# Substitutions in an antibody Fv modeled against a DUF1493 family protein

The target was a DUF1493 family protein from Weeksellaceae, possibly a single domain of it. Its site spanned helices and loops, combining acidic residues with an aromatic, hydrophobic patch.

Target sequence: MLHFKIINNPTEEDVILFFKQHGAYSDRDGIHTVLNTTDRDYLDLIEMFEEFFTIFNLIKNPEDFDVDKYFYEQTFSDFIKWLFCIKNKNLPVYPPITIAHMIEVVKRKEWFEPE

Starting Fv: VH: DVQLQESGPSLVKPSQTLSLTCSVTGDSLSSILWSWIRKFPGNRLEYMGYVDINDDTYYNPSLKSRISITRDTSKNQYYLDLNSVTTEDTATYYCANFPVDYWGQGTLVTVSA VL: DIVLTQSPATLSVTPGNSVSLSCRASQSVQQMLHWYQQKSHESPRLLIKYASKRESGIPSRFRGRGRGTRFRLSINSVETEDFGMYFCQQFFPQPFTFGGGTKLEIK

Predicted complex (target, then binder):
């Protein structure tokens, strides 16, 4: 069970600091840093979102947040293409979840879908 | 639905060839890899290889040139031949379709003098 | 070859409790990972395909999560029929490999 102090009246700086402390803030990209990338450890990413929703008190049950919804979902067709060395040319592009998006989620006090 | 059933000897002597048959019944239109998998004592599973719908094969490099998997579409059967067996080849052998999950019941093959 | 490391090797649980089984890949397998259940004297049964999709007829108490190198199989409120061996299997790339298994047994 994670022990975190809930932040009342959170600010943009509180959100930025959260992601810096998790090593998820890129100095190059700033608040446009993308969180739902394949080069992050997926289970660590789930845990980070759970902590975020807990600390900012945004979801009744943070462990029910479905991170998979924001990644490309591989199919049997992808396996076939890989097996025969056929490139996937038209993979769907999922909307990025950025730190800027998470700042807006905190401002609105509710989760909403990235564009 | 697809059903698979292994048949063949339960005892093979070292240095001989282990030969097994997988009999397939039912509609398997979504299955593309006709596979052999074995389970060693101690619950370790090994994917041995497959033959595909074009009769092209892939063999696990750990089996080197000892393995052959072939298919006879007229009999709805495919086959495993494993040459030069040793006691280390003692295992339960399964035929299976992949990625669609239809497995045979498995057949224990003991390699012993 | 990709090594799949399953932990724990054995998990003793009282029916009604929930458990989580781990599978770790030596390199990324994306979502190309299946979970199988094998009970004594039975063939393996596919539970979860592509890391998270339940196979038809599999109860909702089974949940797969994971992507890349770390995967989990959760069983909420274990039932007596759930005891047996659990294997993860990757199919990206060849050779396809299995984990060493987790034995789920009654406490």
């Amino acid at each position: 069970m994670l022990h975190f102090k809930i932040i009342n009246n959170p600010t943009e700086e509180d959100v930025i600091l959260f992601f810096k402390q998790h090593g998820a803030y890129s100095d190059r990209d700033g608040i446009h840093t993308v969180l739902n990338t394949t080069d992050r450890d997926y289970l660590d990413l789930i845990e980070m979102f759970e902590e975020f929703f807990t600390i900012f008190n945004l979801i009744k049950n943070p462990e029910d947040f479905d991170v998979d919804k924001y990644f490309y979902e591989q199919t049997f067709s992808d396996f076939i293409k890989w097996l025969f060395c056929i490139k996937n040319k038209n993979l769907p592009v999922y909307p990025p979840i950025t730190i800027a998006h998470m700042i807006e989620v905190v401002k609105r006090k509710e989760w909403f879908e990235p564009e | 639905d697809v059903q698979l059933q292994e048949s063949g000897p339960s005892l093979v002597k070292p240095s001989q060839t282990l030969s097994l048959t997988c009999s397939v019944t039912g509609d398997s239109l979504s299955s593309i890899l006709w596979s052999w998998i074995r389970k060693f004592p101690g619950n370790r599973l090994e994917y041995m290889g497959y033959v595909d719908i074009n009769d092209d094969t892939y063999y696990n490099p750990s089996l080197k040139s000892r393995i052959s998997i072939t298919r006879d579409t007229s009999k709805n059967q495919y086959y495993l031949d494993l040459n030069s067996v040793t006691t280390e080849d003692t295992a339960t052998y399964y035929c299976a379709n992949f990625p669609v999950d239809y497995w045979g019941q498995g057949t224990l093959v003991t390699v012993s003098a | 070859d990709i090594v799949l490391t399953q932990s724990p090797a054995t998990l003793s649980v009282t029916p009604g409790n929930s458990v989580s089984l781990s599978c770790r890949a030596s390199q990324s397998v994306q979502q190309m990972l299946h979970w199988y259940q094998q009970k004594s004297h039975e063939s393996p049964r596919l539970l979860i395909k592509y890391a998270s999709k339940r196979e038809s007829g599999i109860p909702s108490r089974f949940r797969g999560r994971g992507r890349g190198t770390r995967f989990r199989l959760s069983i909420n409120s274990v039932e007596t029929e759930d005891f047996g061996m659990y294997f993860c299997q990757q199919f990206f790339p060849q050779p396809f490999t299995f984990g060493g298994g987790t034995k789920l047994e009654i406490k």

Structures and outcomes were computed rather than measured, so every effect on binding is a prediction. Numbering runs sequentially along each chain, and binder residues are labeled heavy-chain or light-chain.

Initially, heavy-chain CDR-H1 and CDR-H3 and light-chain CDR-L3 covered target F76, F79, I80, W82 and L83. CDR-L1 held target Q74, while light-chain K53, R67 and R70 formed salt bridges with target acids.

## Heavy-chain F to Y at position 98

Substituting F to Y at heavy-chain position 98 came out far behind the starting design in the prediction. This CDR-H3 phenylalanine had rested against target F79, whereas the variant could not be placed reliably. The added hydroxyl may have suited the hydrophobic patch poorly. The starting design remained the running best.

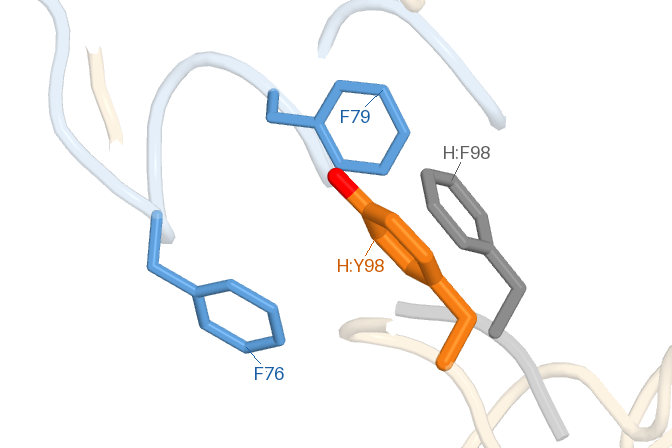
Heavy-chain F to Y at position 98 near target F76 and F79, with the old side chain gray, the new one orange and target residues blue. Each close-up shows one of several predicted models, with close polar atoms joined by dashes; a bond that most other predictions lack is treated as absent in the text.

## Heavy-chain I to F at position 53 and light-chain Q to R at position 94

With heavy-chain I to F at position 53 and light-chain Q to R at position 94, predicted affinity increased. In CDR-H2, phenylalanine reached target F84, where isoleucine had made no lasting contact. In CDR-L3, arginine only grazed target W82 and L83, as glutamine had. The new aromatic contact was a plausible cause, but neither substitution was isolated. Both entered the running best.

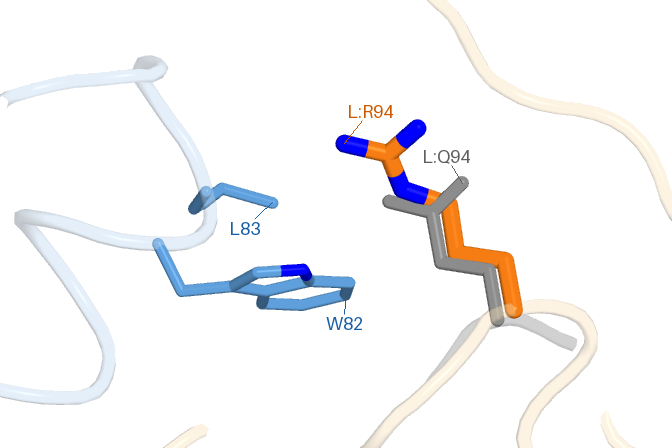
Light-chain Q to R at position 94 near target W82 and L83.

## Heavy-chain D to Q at position 52 and light-chain Y to F at position 50

Combining heavy-chain D to Q at position 52 with light-chain Y to F at position 50 left predicted affinity essentially unchanged. The CDR-H2 glutamine only brushed target L83 and F84. The CDR-L2 ring kept target T75 and F76 and added Q74. Light-chain M32 lost target Q74, while light-chain R94 settled against target W82. These shifts may have balanced, and neither substitution was kept.

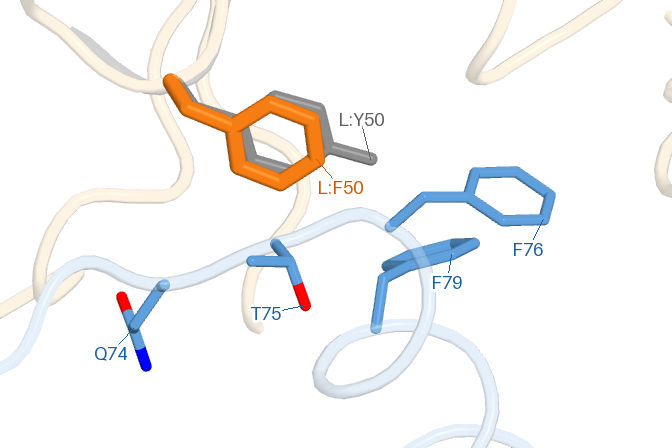
Light-chain Y to F at position 50 near target Q74, T75, F76 and F79.

## Light-chain S to N at position 52

The trial of S to N at light-chain position 52 came out ahead in the prediction. Serine in CDR-L2 had scarcely reached target D68, but asparagine hydrogen-bonded to both D68 and E73. Its longer amide side chain probably suited these carboxylates. Light-chain Q31 also gained a hydrogen bond to target E73, and heavy-chain P99 contacted target F79. This design became the running best.

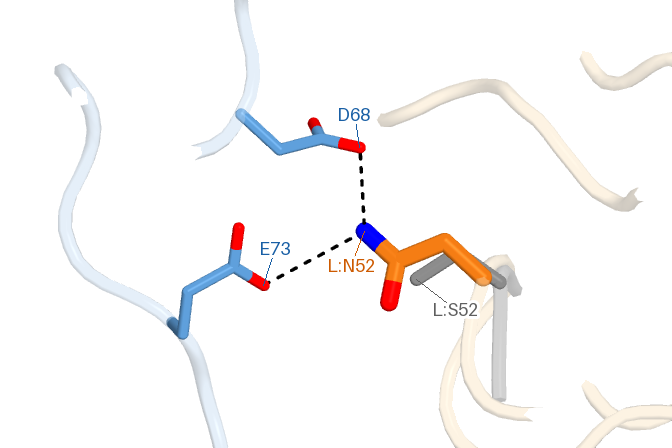
Light-chain S to N at position 52 near target D68 and E73.

## Heavy-chain N to Y at position 54 and light-chain R to Y at position 94

Together, heavy-chain N to Y at position 54 and light-chain R to Y at position 94 were expected to reduce affinity. The CDR-H2 tyrosine lay against target F84, which asparagine had only skimmed, and the CDR-L3 tyrosine retained target W82. However, heavy-chain F53 lost target F84, heavy-chain I32 lost target F76, and light-chain R63 lost its hydrogen bond to the target E63 backbone. The rings may have displaced existing contacts, and both were discarded.

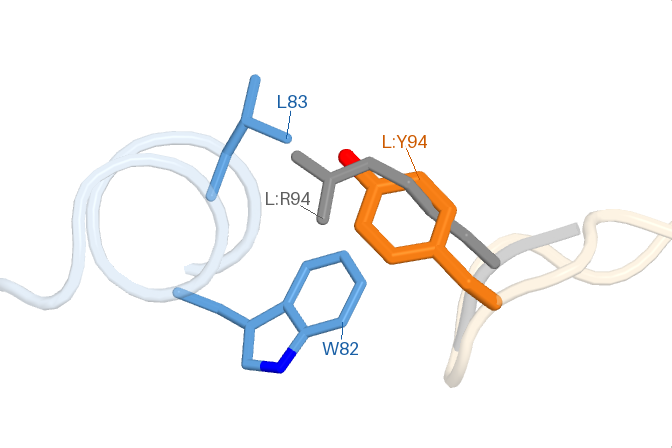
Light-chain R to Y at position 94 near target W82 and L83.

## Heavy-chain D to L at position 52 and light-chain F to S at position 92

Predicted affinity increased with heavy-chain D to L at position 52 and light-chain F to S at position 92. Leucine gave target F84 a nonpolar partner in place of a marginally contacting charge. The CDR-L3 serine preserved phenylalanine's contact with target W82 and added a hydrogen bond. Either could have contributed, and both joined the running best.

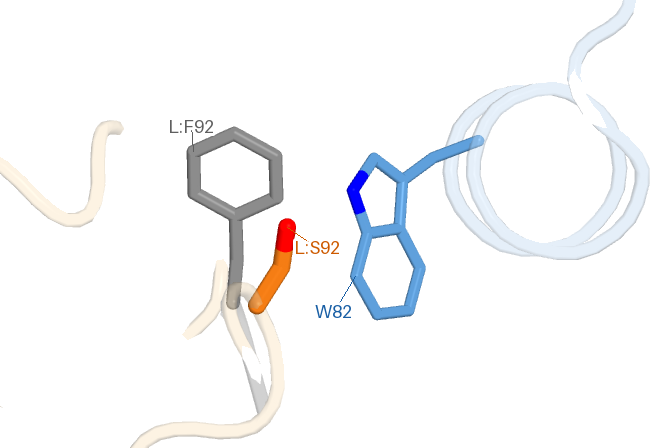
Light-chain F to S at position 92 near target W82.

## Light-chain R to K at position 94

Changing R to K at light-chain position 94 made no clear difference to predicted affinity. Both long, basic side chains lay against target W82, suggesting that the guanidinium group was dispensable. Arginine was retained.

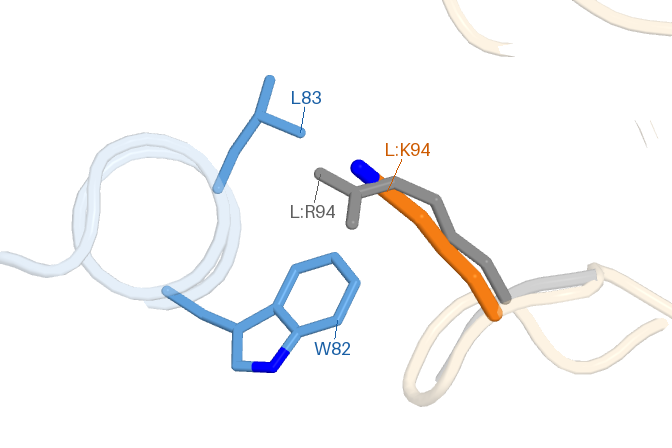
Light-chain R to K at position 94 near target W82 and L83.

## Heavy-chain D to G at position 55

Substituting D to G at heavy-chain position 55 came out about level in the prediction. Neither residue engaged the target consistently from this CDR-H2 position, so the running best stood.

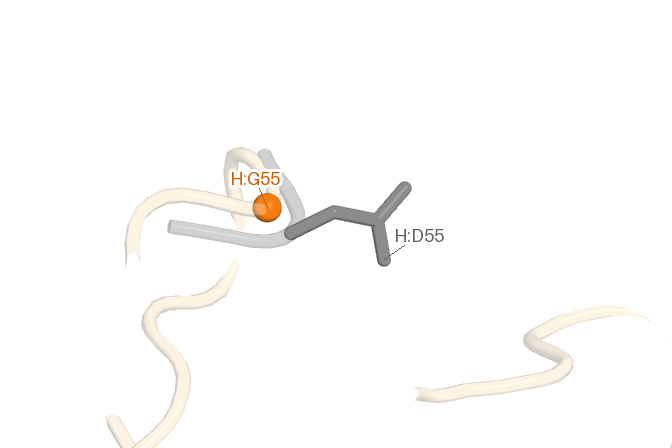
Heavy-chain D to G at position 55, with no target residue close enough to draw.

## Light-chain K to H at position 53

With K to H at light-chain position 53, predicted affinity decreased. The CDR-L2 salt bridge to target E73 became a hydrogen bond. Histidine, being largely uncharged, probably complemented the glutamate less well, and lysine stayed.

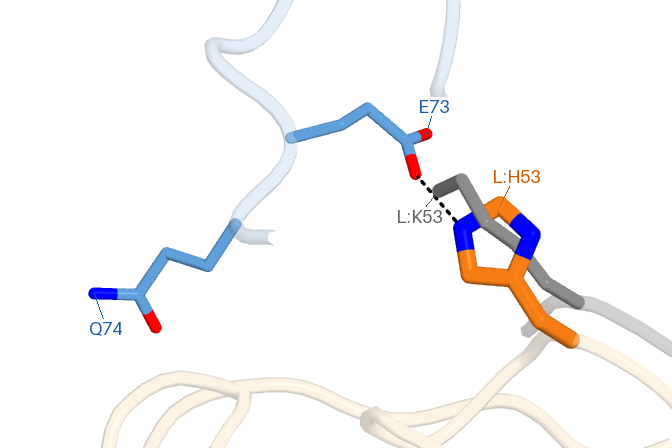
Light-chain K to H at position 53 near target E73 and Q74.

## Light-chain S to L at position 92 and R to F at position 94

The light-chain pair S to L at position 92 and R to F at position 94 came out behind in the prediction. The serine hydrogen bond to target W82 disappeared, both new side chains met W82 only lightly, and light-chain F96 lost it. Heavy-chain I32 also lost target I80. Heavy-chain L52 gained target L83 and light-chain Y50 bonded to the target F76 backbone, apparently without compensating. The pair was dropped.

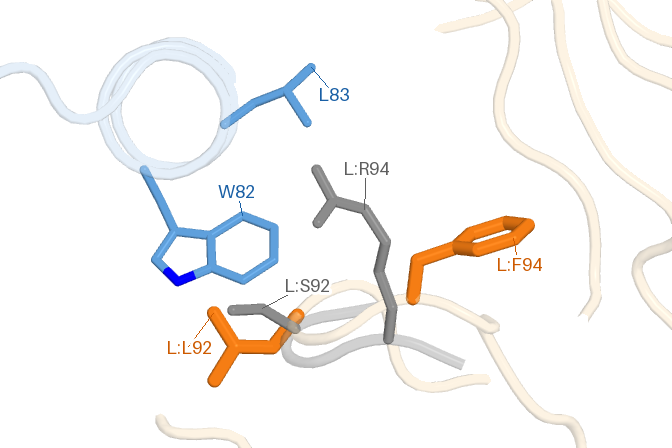
Light-chain S to L at position 92 and R to F at position 94 near target W82 and L83.

## Heavy-chain D to G at position 55 and light-chain P to G at position 93

Predicted affinity held roughly steady with heavy-chain D to G at position 55 and light-chain P to G at position 93. The former position remained uninvolved, and the latter, in CDR-L3, stayed marginal to target W82. Light-chain S92 exchanged its side-chain contacts with W82 for a backbone hydrogen bond, perhaps an even trade. Neither substitution was adopted.

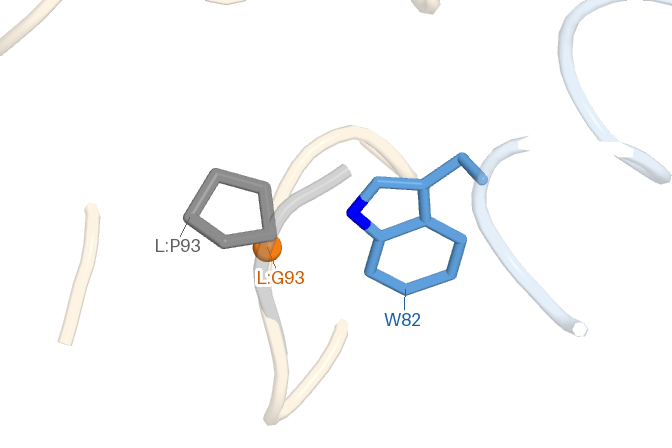
Light-chain P to G at position 93 near target W82.

## Light-chain P to T at position 93 and F to H at position 96

Light-chain P to T at position 93 with F to H at position 96 was expected to reduce affinity sharply. Threonine had no stable contact. Phenylalanine had lain against target F79 and W82, whereas the more polar histidine only grazed W82. Light-chain S92 also lost W82, although heavy-chain L52 gained target L83. The hold of CDR-L3 on the aromatic patch seemed to have loosened, and both substitutions were rejected.

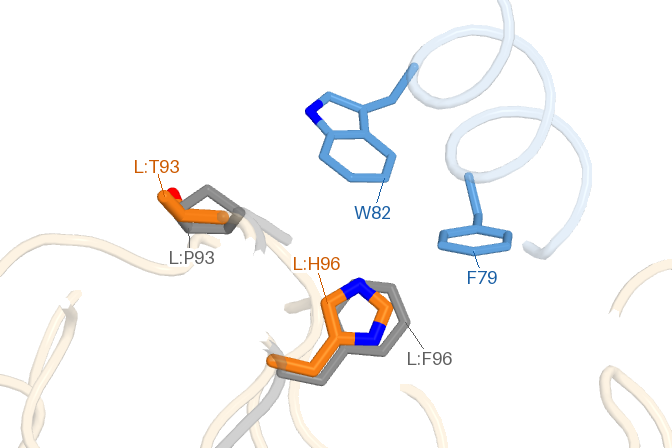
Light-chain F to H at position 96 and P to T at position 93 near target F79 and W82.

## Light-chain Q to S at position 31

Predicted affinity decreased after Q to S at light-chain position 31. The CDR-L1 backbone still bonded to target Q74, but the side-chain hydrogen bond to the Q74 backbone vanished, probably because serine was too short. Light-chain S92 also lost its hydrogen bond to target W82. Glutamine was kept.

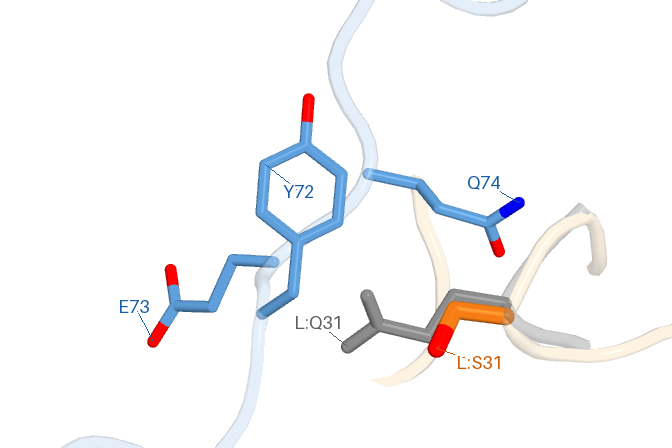
Light-chain Q to S at position 31 near target Y72, E73 and Q74.

## Heavy-chain S to T at position 30 and light-chain N to K at position 52

Heavy-chain S to T at position 30 with light-chain N to K at position 52 came out far behind in the prediction. The CDR-H1 position made no sustained contact either way. Lysine replaced asparagine's hydrogen bond to target D68 with salt bridges to D68 and E73, but light-chain K53 lost its own bridge to E73. The adjacent lysines may have competed, though the contacts did not explain so large a drop. The running best was unchanged.

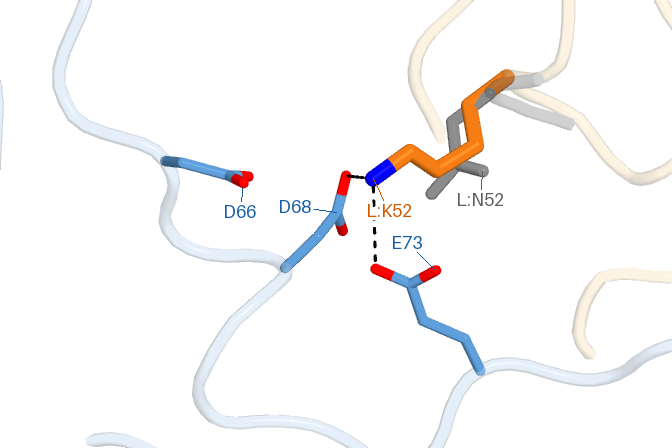
Light-chain N to K at position 52 near target D66, D68 and E73.

## Light-chain K to D at position 53 and S to G at position 92

Predicted affinity decreased steeply with light-chain K to D at position 53 and S to G at position 92. Aspartate put a like charge beside target E73, and glycine surrendered the hydrogen bond and most contact with target W82. Light-chain R67 also lost its salt bridge to target D68. Repulsion and the weakened W82 contact could both have contributed, and neither substitution was retained.

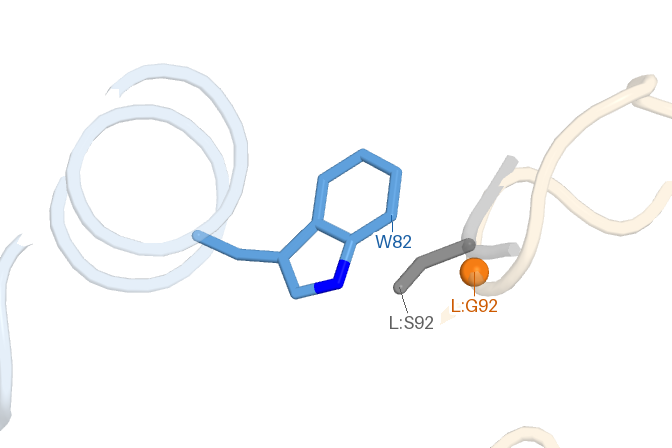
Light-chain S to G at position 92 near target W82.

## Heavy-chain S to T at position 30

Alone, S to T at heavy-chain position 30 left predicted affinity about the same and was not kept. Neither residue held the target. This pointed to lysine at light-chain position 52 as the likely cause of the earlier paired loss.

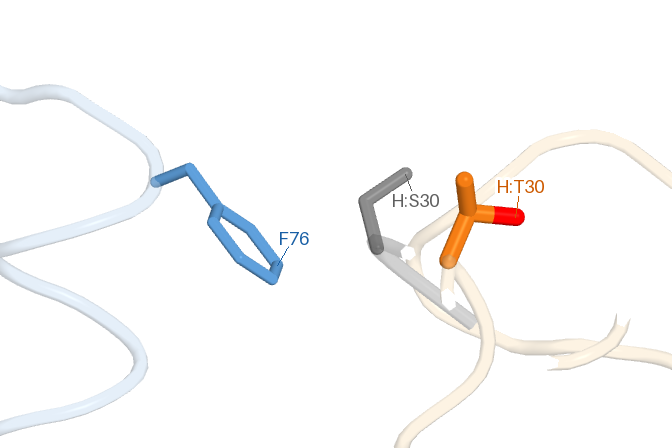
Heavy-chain S to T at position 30 near target F76.

## The final design and the target's preferences

The overall best carried heavy-chain L52 and F53 with light-chain N52, S92 and R94. It came out far ahead of the start in the prediction, with moderate confidence in the modeled interface.

Final Fv: VH: DVQLQESGPSLVKPSQTLSLTCSVTGDSLSSILWSWIRKFPGNRLEYMGYVLFNDDTYYNPSLKSRISITRDTSKNQYYLDLNSVTTEDTATYYCANFPVDYWGQGTLVTVSA VL: DIVLTQSPATLSVTPGNSVSLSCRASQSVQQMLHWYQQKSHESPRLLIKYANKRESGIPSRFRGRGRGTRFRLSINSVETEDFGMYFCQQFSPRPFTFGGGTKLEIK

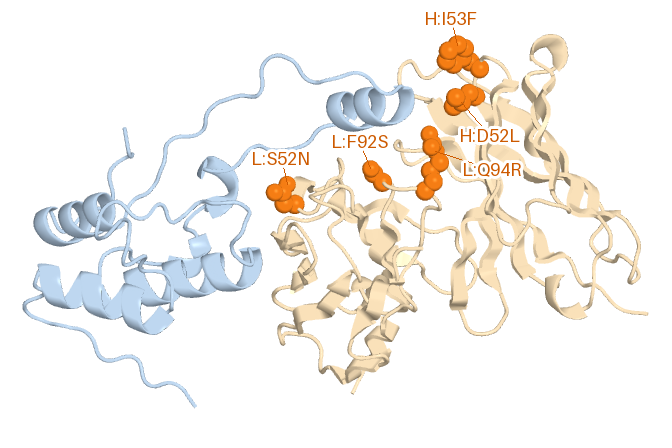
The final complex, with the target pale blue, the binder pale orange and side chains differing from the start as orange spheres.

On the hydrophobic patch, the predictions favored nonpolar side chains: heavy-chain F98 and light-chain F96 near target F79, and heavy-chain L52 at target F84. Heavy-chain F53 and F98 were retained, although neither made a steady contact in the final model. Beside target W82, they favored a small hydrogen-bonding residue at light-chain position 92 and a long basic one at 94, though both were introduced in pairs.

On the polar side, they favored light-chain Q31 for target Q74, a neutral amide at light-chain position 52 for target D68, and a positive charge at light-chain position 53 for target E73. Light-chain framework R65, R67, R70 and R72 bridged target E50, D68, D41/D44 and E47, respectively, but were never varied.

The predictions disfavored added polarity at heavy-chain 98 or light-chain 96, a second lysine at light-chain 52, loss of the positive charge at light-chain 53, and a shorter side chain at light-chain 31. Designs with an aromatic residue at light-chain 94 also fell behind, always alongside another substitution.